Target, a glutaredoxin family protein from Bacillus: MLVVLYSDDNCFYCQKQKEWFDAQNVEFDERDISKEKNLKEVQQLGAIGVPFTVIYKEYETIKISGLNYKKLKKHLGLV

Starting binder, an antibody Fv with its VH and VL chains: VH: EVQLVQSGAEVKKPGSSVKVSCKASGYTFTTYYMHWVRQAPGQGLEWIGYIYAGNDITKYAQKFQGRVTLTSDKSTSTAYMELSSLRSEDTAVYYCARTPFGGSKDAVWGQGTTVTVSS VL: DIQMTQSPSSLSASVGDRVTITCRASEHEDMAISWYQQKPGKVPKLLIYNTDKLQEGVPSRFSGSGSGTDFTLTISSLQPEDVATYYCQHYNLEYITFGQGTRLEIK

Predicted structure:
Amino acid sequence: MLVVLYSDDNCFYCQKQKEWFDAQNVEFDERDISKEKNLKEVQQLGAIGVPFTVIYKEYETIKISGLNYKKLKKHLGLV
Amino acid sequence: EVQLVQSGAEVKKPGSSVKVSCKASGYTFTTYYMHWVRQAPGQGLEWIGYIYAGNDITKYAQKFQGRVTLTSDKSTSTAYMELSSLRSEDTAVYYCARTPFGGSKDAVWGQGTTVTVSS
Amino acid sequence: DIQMTQSPSSLSASVGDRVTITCRASEHEDMAISWYQQKPGKVPKLLIYNTDKLQEGVPSRFSGSGSGTDFTLTISSLQPEDVATYYCQHYNLEYITFGQGTRLEIK
Repeated sequence: MLVVLYSDDNCFYCQKQKEWFDAQNVEFDERDISKEKNLKEVQQLGAIGVPFTVIYKEYETIKISGLNYKKLKKHLGLV
Repeated sequence: EVQLVQSGAEVKKPGSSVKVSCKASGYTFTTYYMHWVRQAPGQGLEWIGYIYAGNDITKYAQKFQGRVTLTSDKSTSTAYMELSSLRSEDTAVYYCARTPFGGSKDAVWGQGTTVTVSS
Repeated sequence: DIQMTQSPSSLSASVGDRVTITCRASEHEDMAISWYQQKPGKVPKLLIYNTDKLQEGVPSRFSGSGSGTDFTLTISSLQPEDVATYYCQHYNLEYITFGQGTRLEIK
């Protein structure tokens, strides 16, 4: 299971998302959208903003926009 | 000064199509999202979809999937919305609205285009 | 689909009143809540973006707050020019949703 977070250093809610992942001991690959490659990737995923989380599982890909902790807990197997 | 200037009012018959244009100026067209939103008489705002002009990625509201096509022309900085198989309930004012990635900060709206569908 | 429900659907208040308009999402999926004001015959005007950020040029009597599924637009001291319909808007992966609107009138 790979967890990717698209973020921006100037985004308050991106900081909140990273704090939440750290508090839950979730490892994640952070992709800063200030880099053109990452901005193009997140836009091609259909995102309209950050924070934007992609969870790659063996048989599915889960896309989560914003601080949706209910959906994050569900797909990360957390309580 | 950011401006969105839309094409003029349209009167259409049921079953036909309409194509509304939205000419943008005053910003870098390819780095912003262009949304389309409509408002039927006396009703609320209804999102139709967006296009990102930088790579032509589109998203459509489920209600309009299959009937709407959003396009852009980078050379003229113009976005287009085409709605097909028109019905009387498609009578509305159609707006284009520009937003950045990441939200609606500094959103700019076009003046609106009235589309009337009547038999 | 996510549904946005505004409360109340309409209200009448006096100049100087504190006015609160609520927007509830049927499920928490994203945090990009915006508030728009639309006066009769005019295009919508952005008031609040990103839940609690005041758009440039908007009077400071407008404020936004909320988290999870419950979001609020507050007018701290109602003015005559605030007569309008107010819409909340949020984002998800597949669509953008507007609330049904709240019509605000002066008593």

Every structure and every outcome described here comes from computational prediction; nothing was measured in the laboratory. Residues are numbered sequentially along each chain, not by an antibody numbering scheme.

## Variant 1: F101M in VH, E29D in VL

This variant makes two edits to the starting design, F101M in CDR-H3 of VH and E29D in CDR-L1 of VL. Together they make the modelled interface deteriorate, so the starting design remains the incumbent. VH Phe101 is the broadest contact in that design, packing on target residues Ile33, Leu39, Val42, Gln43, Ile48, Gly49 and Val50. VL Glu29 only grazes target Ser65 and Asn68. With both edits in place the model settles on no reliable pose, so no new contacts can be read. Losing the aromatic ring from a mostly nonpolar pocket probably hurts, but the pair leaves the two effects unseparated.

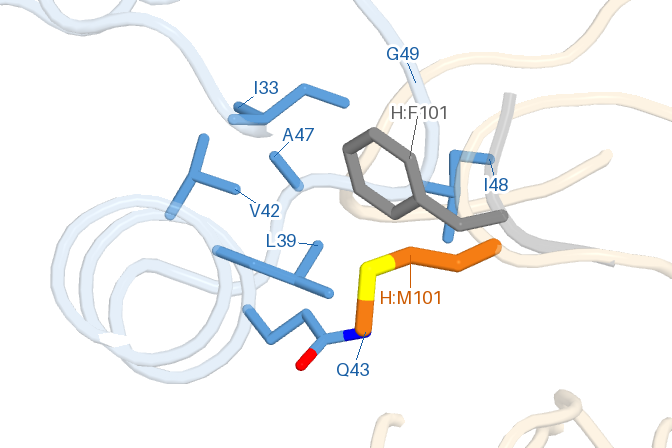
F101M in VH, with the variant laid onto the earlier design's pose: old side chain gray, new one orange, and target residues Ile33, Leu39, Val42, Gln43, Ala47, Ile48 and Gly49 blue. Dashes in these pictures mark polar contacts in a single prediction; the text counts only contacts that most of the models share.

## Variant 2: Y52F in VH

Here Tyr52 in CDR-H2 of VH becomes Phe, an edit that removes only a hydroxyl group. The modelled interface is essentially unchanged, and the incumbent stays. Tyr52 both hydrogen-bonds to and packs on target Gln43; Phe52 keeps the packing and loses the bond. The pose also shifts. VH Tyr50 no longer packs on target Ile48, and VH Gly102 loses its backbone pairing with Ile48, while VH Asn55 gains a hydrogen bond to the backbone of target Ala47. These gains and losses may roughly cancel.

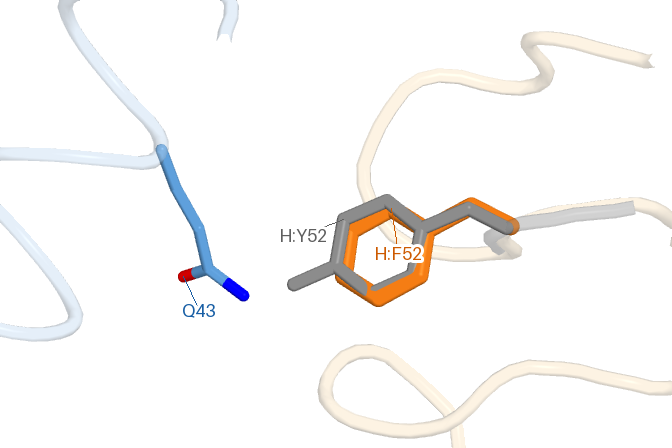
Y52F in VH beside target Gln43, with the old binder laid onto the new pose.

## Variant 3: Y33N in VH

Tyr33 sits in CDR-H1 of VH, and this edit replaces it with the smaller, polar Asn. The modelled interface comes out about level with the incumbent, which is kept. Tyr33 packs on target Ile48, and its side chain hydrogen-bonds to the backbone of target Ala47. Asn33 has neither contact; instead its own backbone hydrogen-bonds to target Gln43. The pose shifts, and neighboring VH residues pick up contacts: Thr31 with target Glu36, and Tyr32 with target Leu39. Those new contacts plausibly make up for the lost aromatic ring.

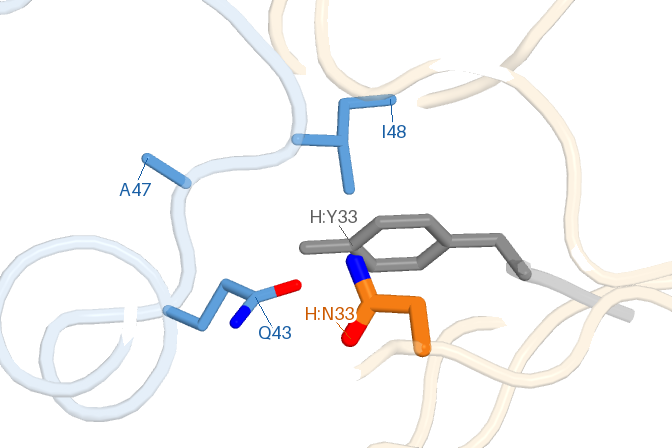
Y33N in VH, with target residues Gln43, Ala47 and Ile48.

## Variant 4: Y91K and L93Y in VL

Both edits fall in CDR-L3 of VL: Y91K brings in a positive charge, and L93Y trades an aliphatic side chain for a larger aromatic one. The modelled interface deteriorates, and the incumbent is retained. Before the edits, Tyr91 packs on target Ile48, while Leu93 packs on target Phe52 and Ser65. Afterwards neither position has a trustworthy pose. A charged lysine is likely a poor match for nonpolar Ile48, though the bulk at position 93 could equally be to blame.

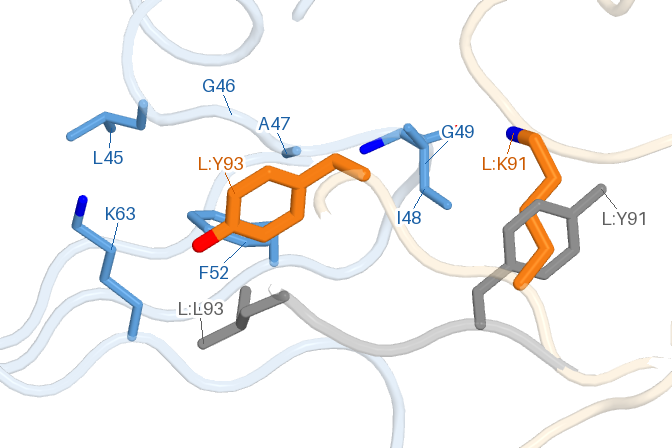
L93Y and Y91K in VL, laid onto the earlier design's pose, with target residues Leu45, Gly46, Ala47, Ile48, Gly49, Phe52 and Lys63.

## Variant 5: S104F in VH, L93N in VL

S104F places an aromatic residue in CDR-H3 of VH, and L93N puts a small polar one in CDR-L3 of VL. With both, the modelled interface improves, and this variant becomes the new incumbent, carrying both edits forward. Position 104 has no steady target contact before or after. Position 93 changes a great deal: Leu93 packs on target Phe52 and Ser65, whereas Asn93 pairs backbone to backbone with target Ile48, packs on Gly49 and Val50, and uses its side chain to hydrogen-bond to the backbone of Val50 and Pro51. Its own backbone also bonds to Ser65. A compact polar side chain seems well suited to this exposed loop backbone, although the contribution of S104F is not isolated.

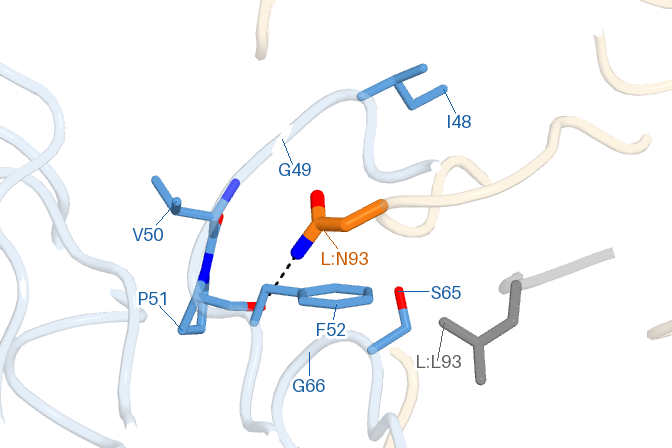
L93N in VL, with the old binder laid onto the new pose and target residues Ile48, Gly49, Val50, Pro51, Phe52, Ser65 and Gly66.

## Variant 6: P100Y in VH, N93L in VL

This variant adds P100Y in CDR-H3 of VH and returns VL position 93 to leucine. The modelled interface deteriorates badly; the incumbent stands. Pro100 makes no steady target contact, while Asn93 holds the dense set of hydrogen bonds just described. The edited design gives no dependable pose. Leucine's side chain cannot form hydrogen bonds, which probably accounts for part of the loss, but replacing Pro100 may contribute too.

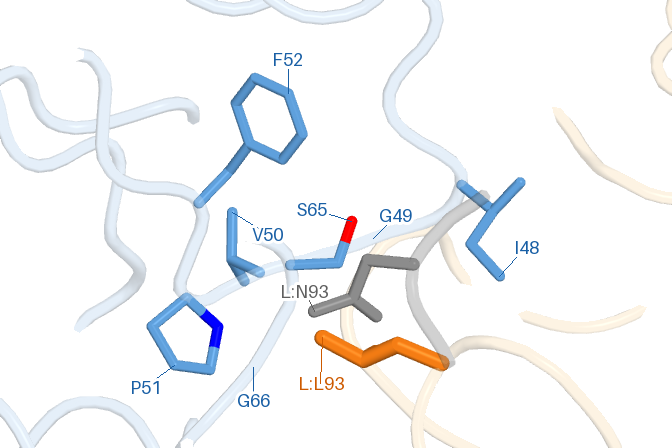
N93L in VL, with target residues Ile48, Gly49, Val50, Pro51, Phe52, Ser65 and Gly66.

## Variant 7: N93Y and E94F in VL

Two neighbors in CDR-L3 of VL become aromatic, N93Y and E94F. The result is a much worse modelled interface, and the incumbent does not change. Asn93 supplies its hydrogen bonds along the target's 48–51 loop, and Glu94 packs on target Phe52 and Ser65. Neither replacement settles into a confident position. Two bulky rings in place of two smaller polar side chains may simply crowd this site; which edit does more harm is unknown.

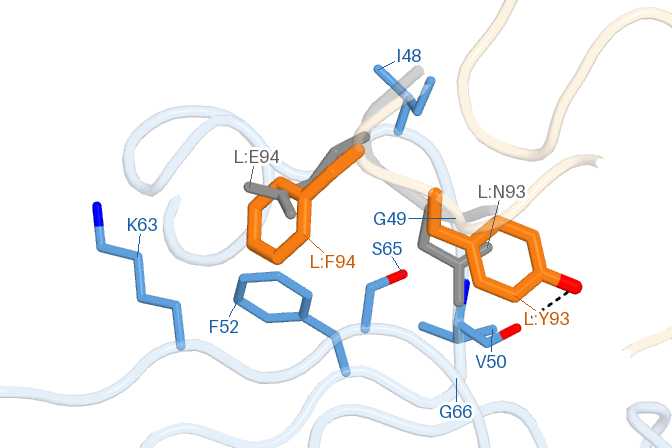
N93Y and E94F in VL, with target residues Ile48, Gly49, Val50, Phe52, Lys63, Ser65 and Gly66.

## Variant 8: G102N in VH, D30F in VL

G102N gives a side chain to a glycine in CDR-H3 of VH, and D30F swaps a charged residue for an aromatic one in CDR-L1 of VL. The modelled interface improves, so both edits join the incumbent. Asn102 keeps the backbone pairing that Gly102 has with target Ile48, and adds packing on Gly49 and a side-chain hydrogen bond to the backbone of Val50. Asp30 touches nothing steadily, while Phe30 packs on target Tyr13 and Leu67. Both edits add contacts of a fitting kind, which likely explains the gain, though not how it divides between them.

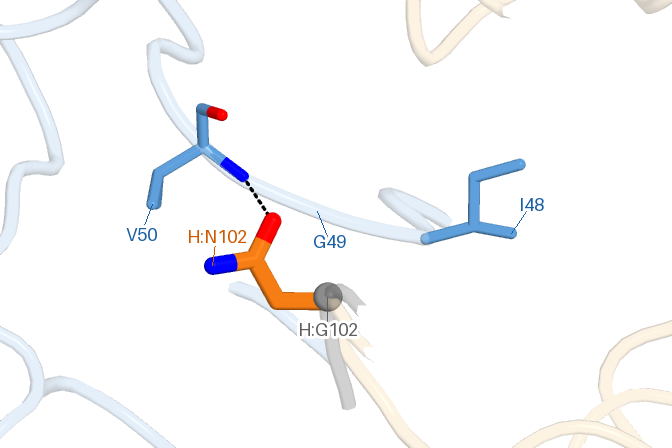
G102N in VH, with target residues Ile48, Gly49 and Val50.

## Variant 9: Y91F and N92K in VL

In CDR-L3 of VL, Y91F removes a hydroxyl and N92K introduces a positive charge. The modelled interface neither improves nor deteriorates appreciably, and the incumbent is kept. Tyr91 packs on target Ile48 and hydrogen-bonds to its backbone; Phe91 has no steady contact. Asn92 merely brushes Ser65 and Gly66, and Lys92 does not touch the target steadily. VL Asn93 also loses its packing on Gly49 and its bond to the backbone of Val50. The listed contacts point to a loss, so they do not explain the even result.

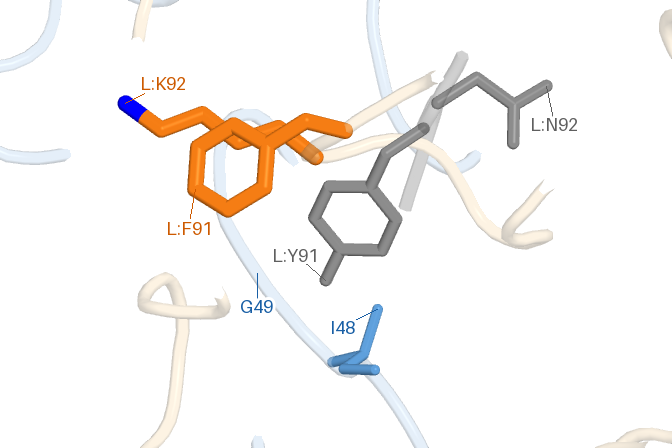
Y91F and N92K in VL, with target residues Ile48 and Gly49.

## Variant 10: N102G in VH, F30Y in VL

N102G restores the original glycine in CDR-H3 of VH, while F30Y adds a hydroxyl to the aromatic ring in CDR-L1 of VL. The modelled interface deteriorates, leaving the incumbent in place. Gly102 retains only the backbone pairing with target Ile48; the packing on Gly49 and the side-chain bond to Val50 are gone. Tyr30 still packs on Tyr13 but not on Leu67. A new hydrogen bond from VL Glu94 to target Ser65 does not compensate. The lost asparagine side chain is a likely cause, with the more polar ring a possible second.

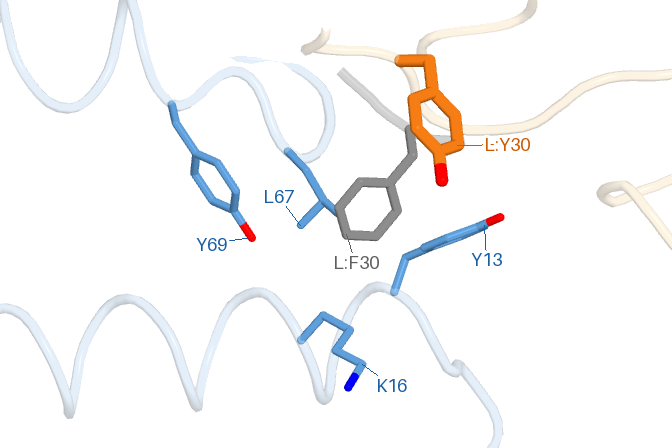
F30Y in VL, with target residues Tyr13, Lys16, Leu67 and Tyr69.

## Variant 11: F101W in VH

This single edit enlarges the central aromatic residue of CDR-H3 in VH. The modelled interface deteriorates, and the incumbent holds. Trp101 keeps nearly all of Phe101's packing, giving up only target Ala47. The larger losses lie nearby: VH Tyr33 loses its packing on Ile48 and its bond to the backbone of Ala47, and VH Tyr50 loses its bond to the backbone of Gly46. The bulkier ring may fill the pocket at its neighbors' expense.

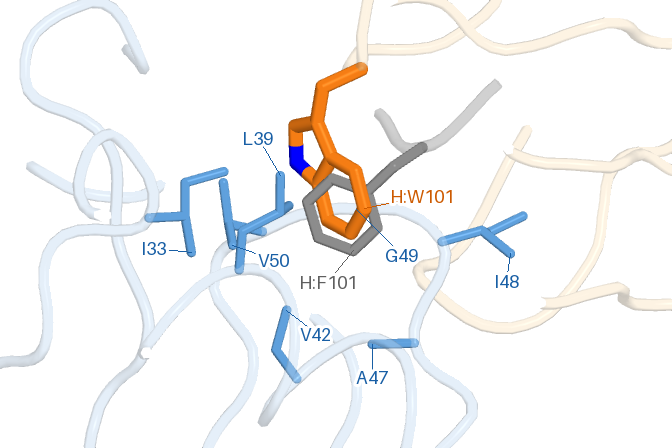
F101W in VH, with target residues Ile33, Leu39, Val42, Ala47, Ile48, Gly49 and Val50.

## Variant 12: F101T in VH, N92T in VL

F101T puts a small, partly polar residue at the center of CDR-H3 in VH, and N92T makes a modest change in CDR-L3 of VL. The modelled interface is far worse, and the incumbent is unchanged. Phe101 packs on eight target residues, while Asn92 has only faint contact with Ser65 and Gly66. No reliable pose remains after the edits. Threonine is too small to replace the ring's packing, so F101T is the likelier cause, though the pair does not prove it.

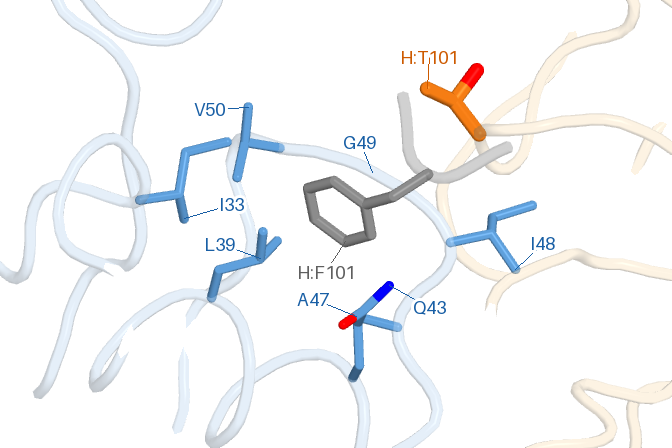
F101T in VH, laid onto the earlier design's pose, with target residues Ile33, Leu39, Gln43, Ala47, Ile48, Gly49 and Val50.

## Variant 13: N55L in VH

Asn55 lies in CDR-H2 of VH, and the edit makes it leucine. This time the modelled interface improves, and N55L is carried forward in the new incumbent. Asn55 hydrogen-bonds to the backbone of target Gln44; Leu55 gives that up and packs on Lys40, Gln43 and Gln44. Elsewhere, VL Phe30 loses its packing on Leu67 and VL Asn93 its bond to the backbone of Val50. As the only edit, N55L earns the gain, probably through broader packing against the long side chains of this helix.

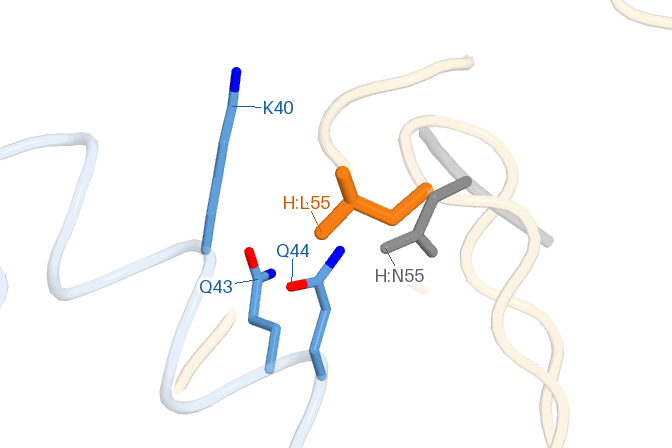
N55L in VH, with the old binder laid onto the new pose and target residues Lys40, Gln43 and Gln44.

## Variant 14: Y52F in VH

Y52F in CDR-H2 of VH returns, now tested on a changed background. The modelled interface deteriorates, and the incumbent remains. As before, Phe52 packs on target Gln43 without the hydrogen bond that Tyr52 makes. VH Asn102 gains packing on Val50 and VL Phe30 regains Leu67, yet the design still falls behind. The missing hydroxyl probably matters more here, where no compensating pose shift appears.

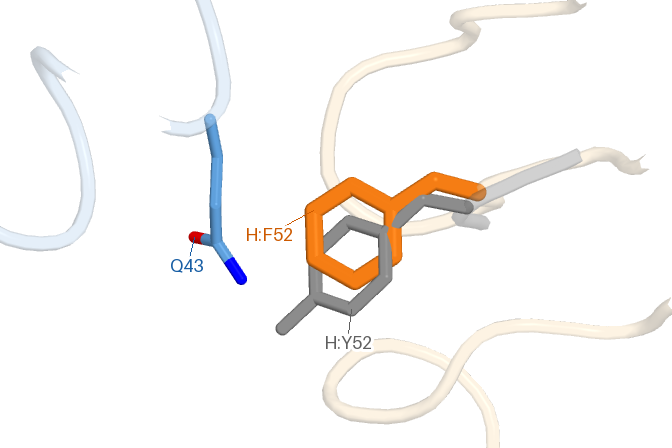
Y52F in VH, with target residue Gln43.

## Variant 15: H35I in VH

His35, at the end of CDR-H1 in VH, becomes isoleucine. The modelled interface deteriorates severely, and the incumbent stays. Neither His35 nor Ile35 has a steady target contact, and no other contact change is noted. The contacts therefore do not explain the result; an indirect effect within the antibody is possible but not shown.

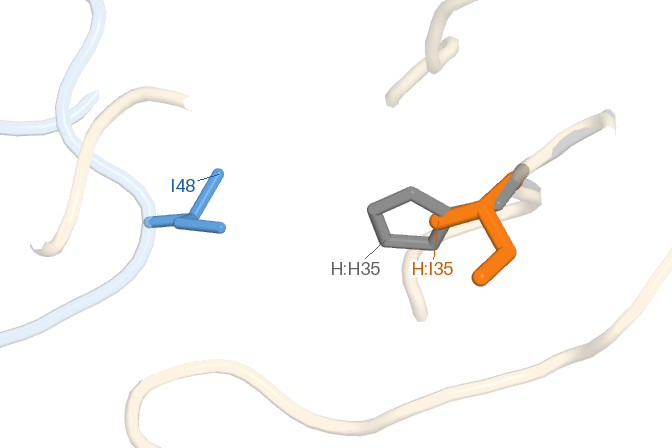
H35I in VH, with target residue Ile48.

## Variant 16: Y52F and T99I in VH

Y52F in CDR-H2 is now joined by T99I in CDR-H3, both in VH. The modelled interface becomes far worse, so the incumbent is kept. Phe52 again retains its packing on target Gln43 and loses the hydrogen bond. Position 99 makes no steady target contact with either residue, and VL Asn93 even regains its bond to the backbone of Val50. Y52F alone does less damage on this same background, so T99I probably adds harm, by a route the contacts do not reveal.

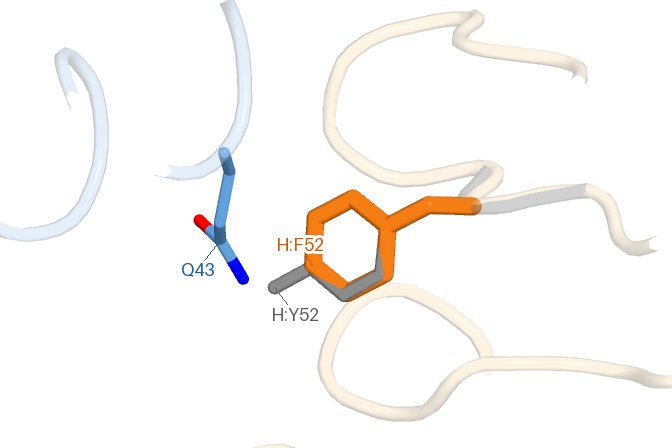
Y52F in VH, with target residue Gln43.

## Variant 17: A107I in VH, Y91V in VL

A107I enlarges a nonpolar residue late in CDR-H3 of VH, and Y91V trims an aromatic one in CDR-L3 of VL. The modelled interface improves, and both edits enter the incumbent. Position 107 touches the target steadily in neither form. Tyr91 packs on target Ile48 and bonds to its backbone, whereas Val91 does neither. VL Asn93 regains its bond to the backbone of Val50 but loses packing on Ser65. These changes do not clearly account for the gain, and the pair leaves its source open.

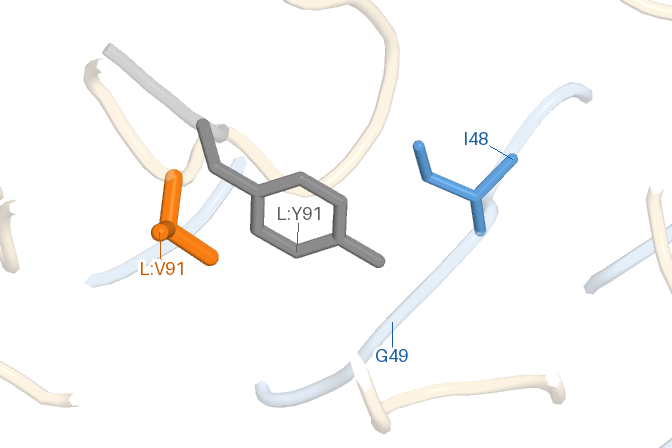
Y91V in VL, with target residues Ile48 and Gly49.

## Variant 18: Y50D in VH, N93F in VL

Y50D puts a negative charge in CDR-H2 of VH, and N93F places a large ring in CDR-L3 of VL. The modelled interface deteriorates sharply, and the incumbent is not replaced. Tyr50 packs on target Ile48; Asp50 hardly reaches it. Phe93 keeps the backbone pairing with Ile48 and packs on Gly49, Val50, Pro51 and Gly66, but loses the side-chain bonds to the backbone of Val50 and Pro51. VH Leu55 also loses Lys40. A charge facing nonpolar Ile48 and the missing asparagine bonds are both plausible causes.

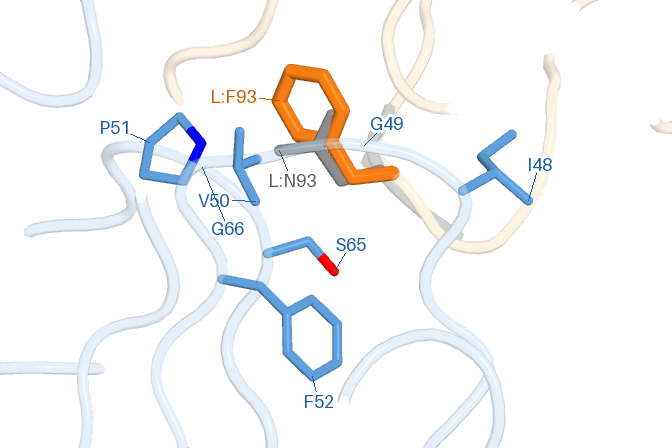
N93F in VL, with target residues Ile48, Gly49, Val50, Pro51, Phe52, Ser65 and Gly66.

## The overall best

The best design is the incumbent set by variant 17. It carries N55L, G102N, S104F and A107I in VH, and D30F, Y91V and L93N in VL. Its modelled interface is far better than that of the starting design.

Final binder, VH and VL: VH: EVQLVQSGAEVKKPGSSVKVSCKASGYTFTTYYMHWVRQAPGQGLEWIGYIYAGLDITKYAQKFQGRVTLTSDKSTSTAYMELSSLRSEDTAVYYCARTPFNGFKDIVWGQGTTVTVSS VL: DIQMTQSPSSLSASVGDRVTITCRASEHEFMAISWYQQKPGKVPKLLIYNTDKLQEGVPSRFSGSGSGTDFTLTISSLQPEDVATYYCQHVNNEYITFGQGTRLEIK

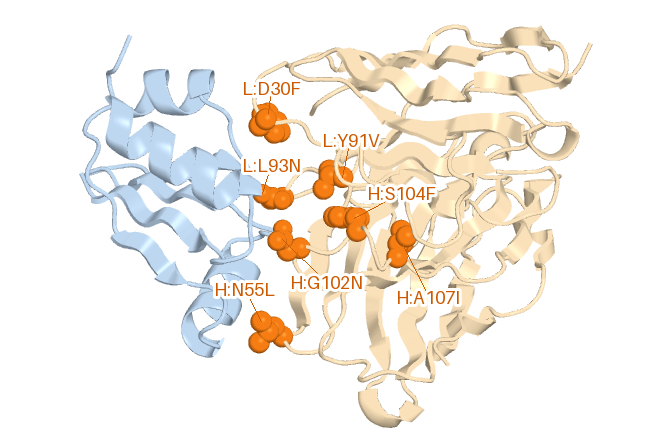
The whole final complex, with the target pale blue, the binder pale orange, and the side chains that differ from the start shown as orange spheres.

## What this target wants from a binder

The predictions favor a phenylalanine at VH 101, set among target residues Ile33, Leu39, Val42 and Ile48 to Val50. Tryptophan alone is worse there, and methionine and threonine fare badly in paired edits, so both the ring and its size appear to matter.

Around it, the target's 46–51 loop offers backbone to bond with. Small polar side chains that reach it are favored: asparagine at VL 93 and at VH 102. Leucine, tyrosine and phenylalanine at VL 93 all accompany losses, but always beside a second edit, so the case is strong rather than settled.

Along the helix bearing Lys40, Gln43 and Gln44, the predictions favor leucine at VH 55, the clearest single gain, and tyrosine at VH 52, whose hydroxyl matters more in the later background than at the start. At VL 30, an aromatic residue that packs near Tyr13 and Leu67 looks useful, with phenylalanine apparently preferable to tyrosine.

Some positions are less demanding. VL 91 can lose its target contacts without a predicted penalty, though lysine there appears in a losing pair. VH 33 tolerated asparagine in the starting design.

What to avoid, on these predictions, is charge facing Ile48, bulk at VL 93, and casual changes to VH 35 or VH 99. Those last two do not touch the target, yet edits there accompany large predicted losses, a reminder that a contact list does not capture everything an interface depends on.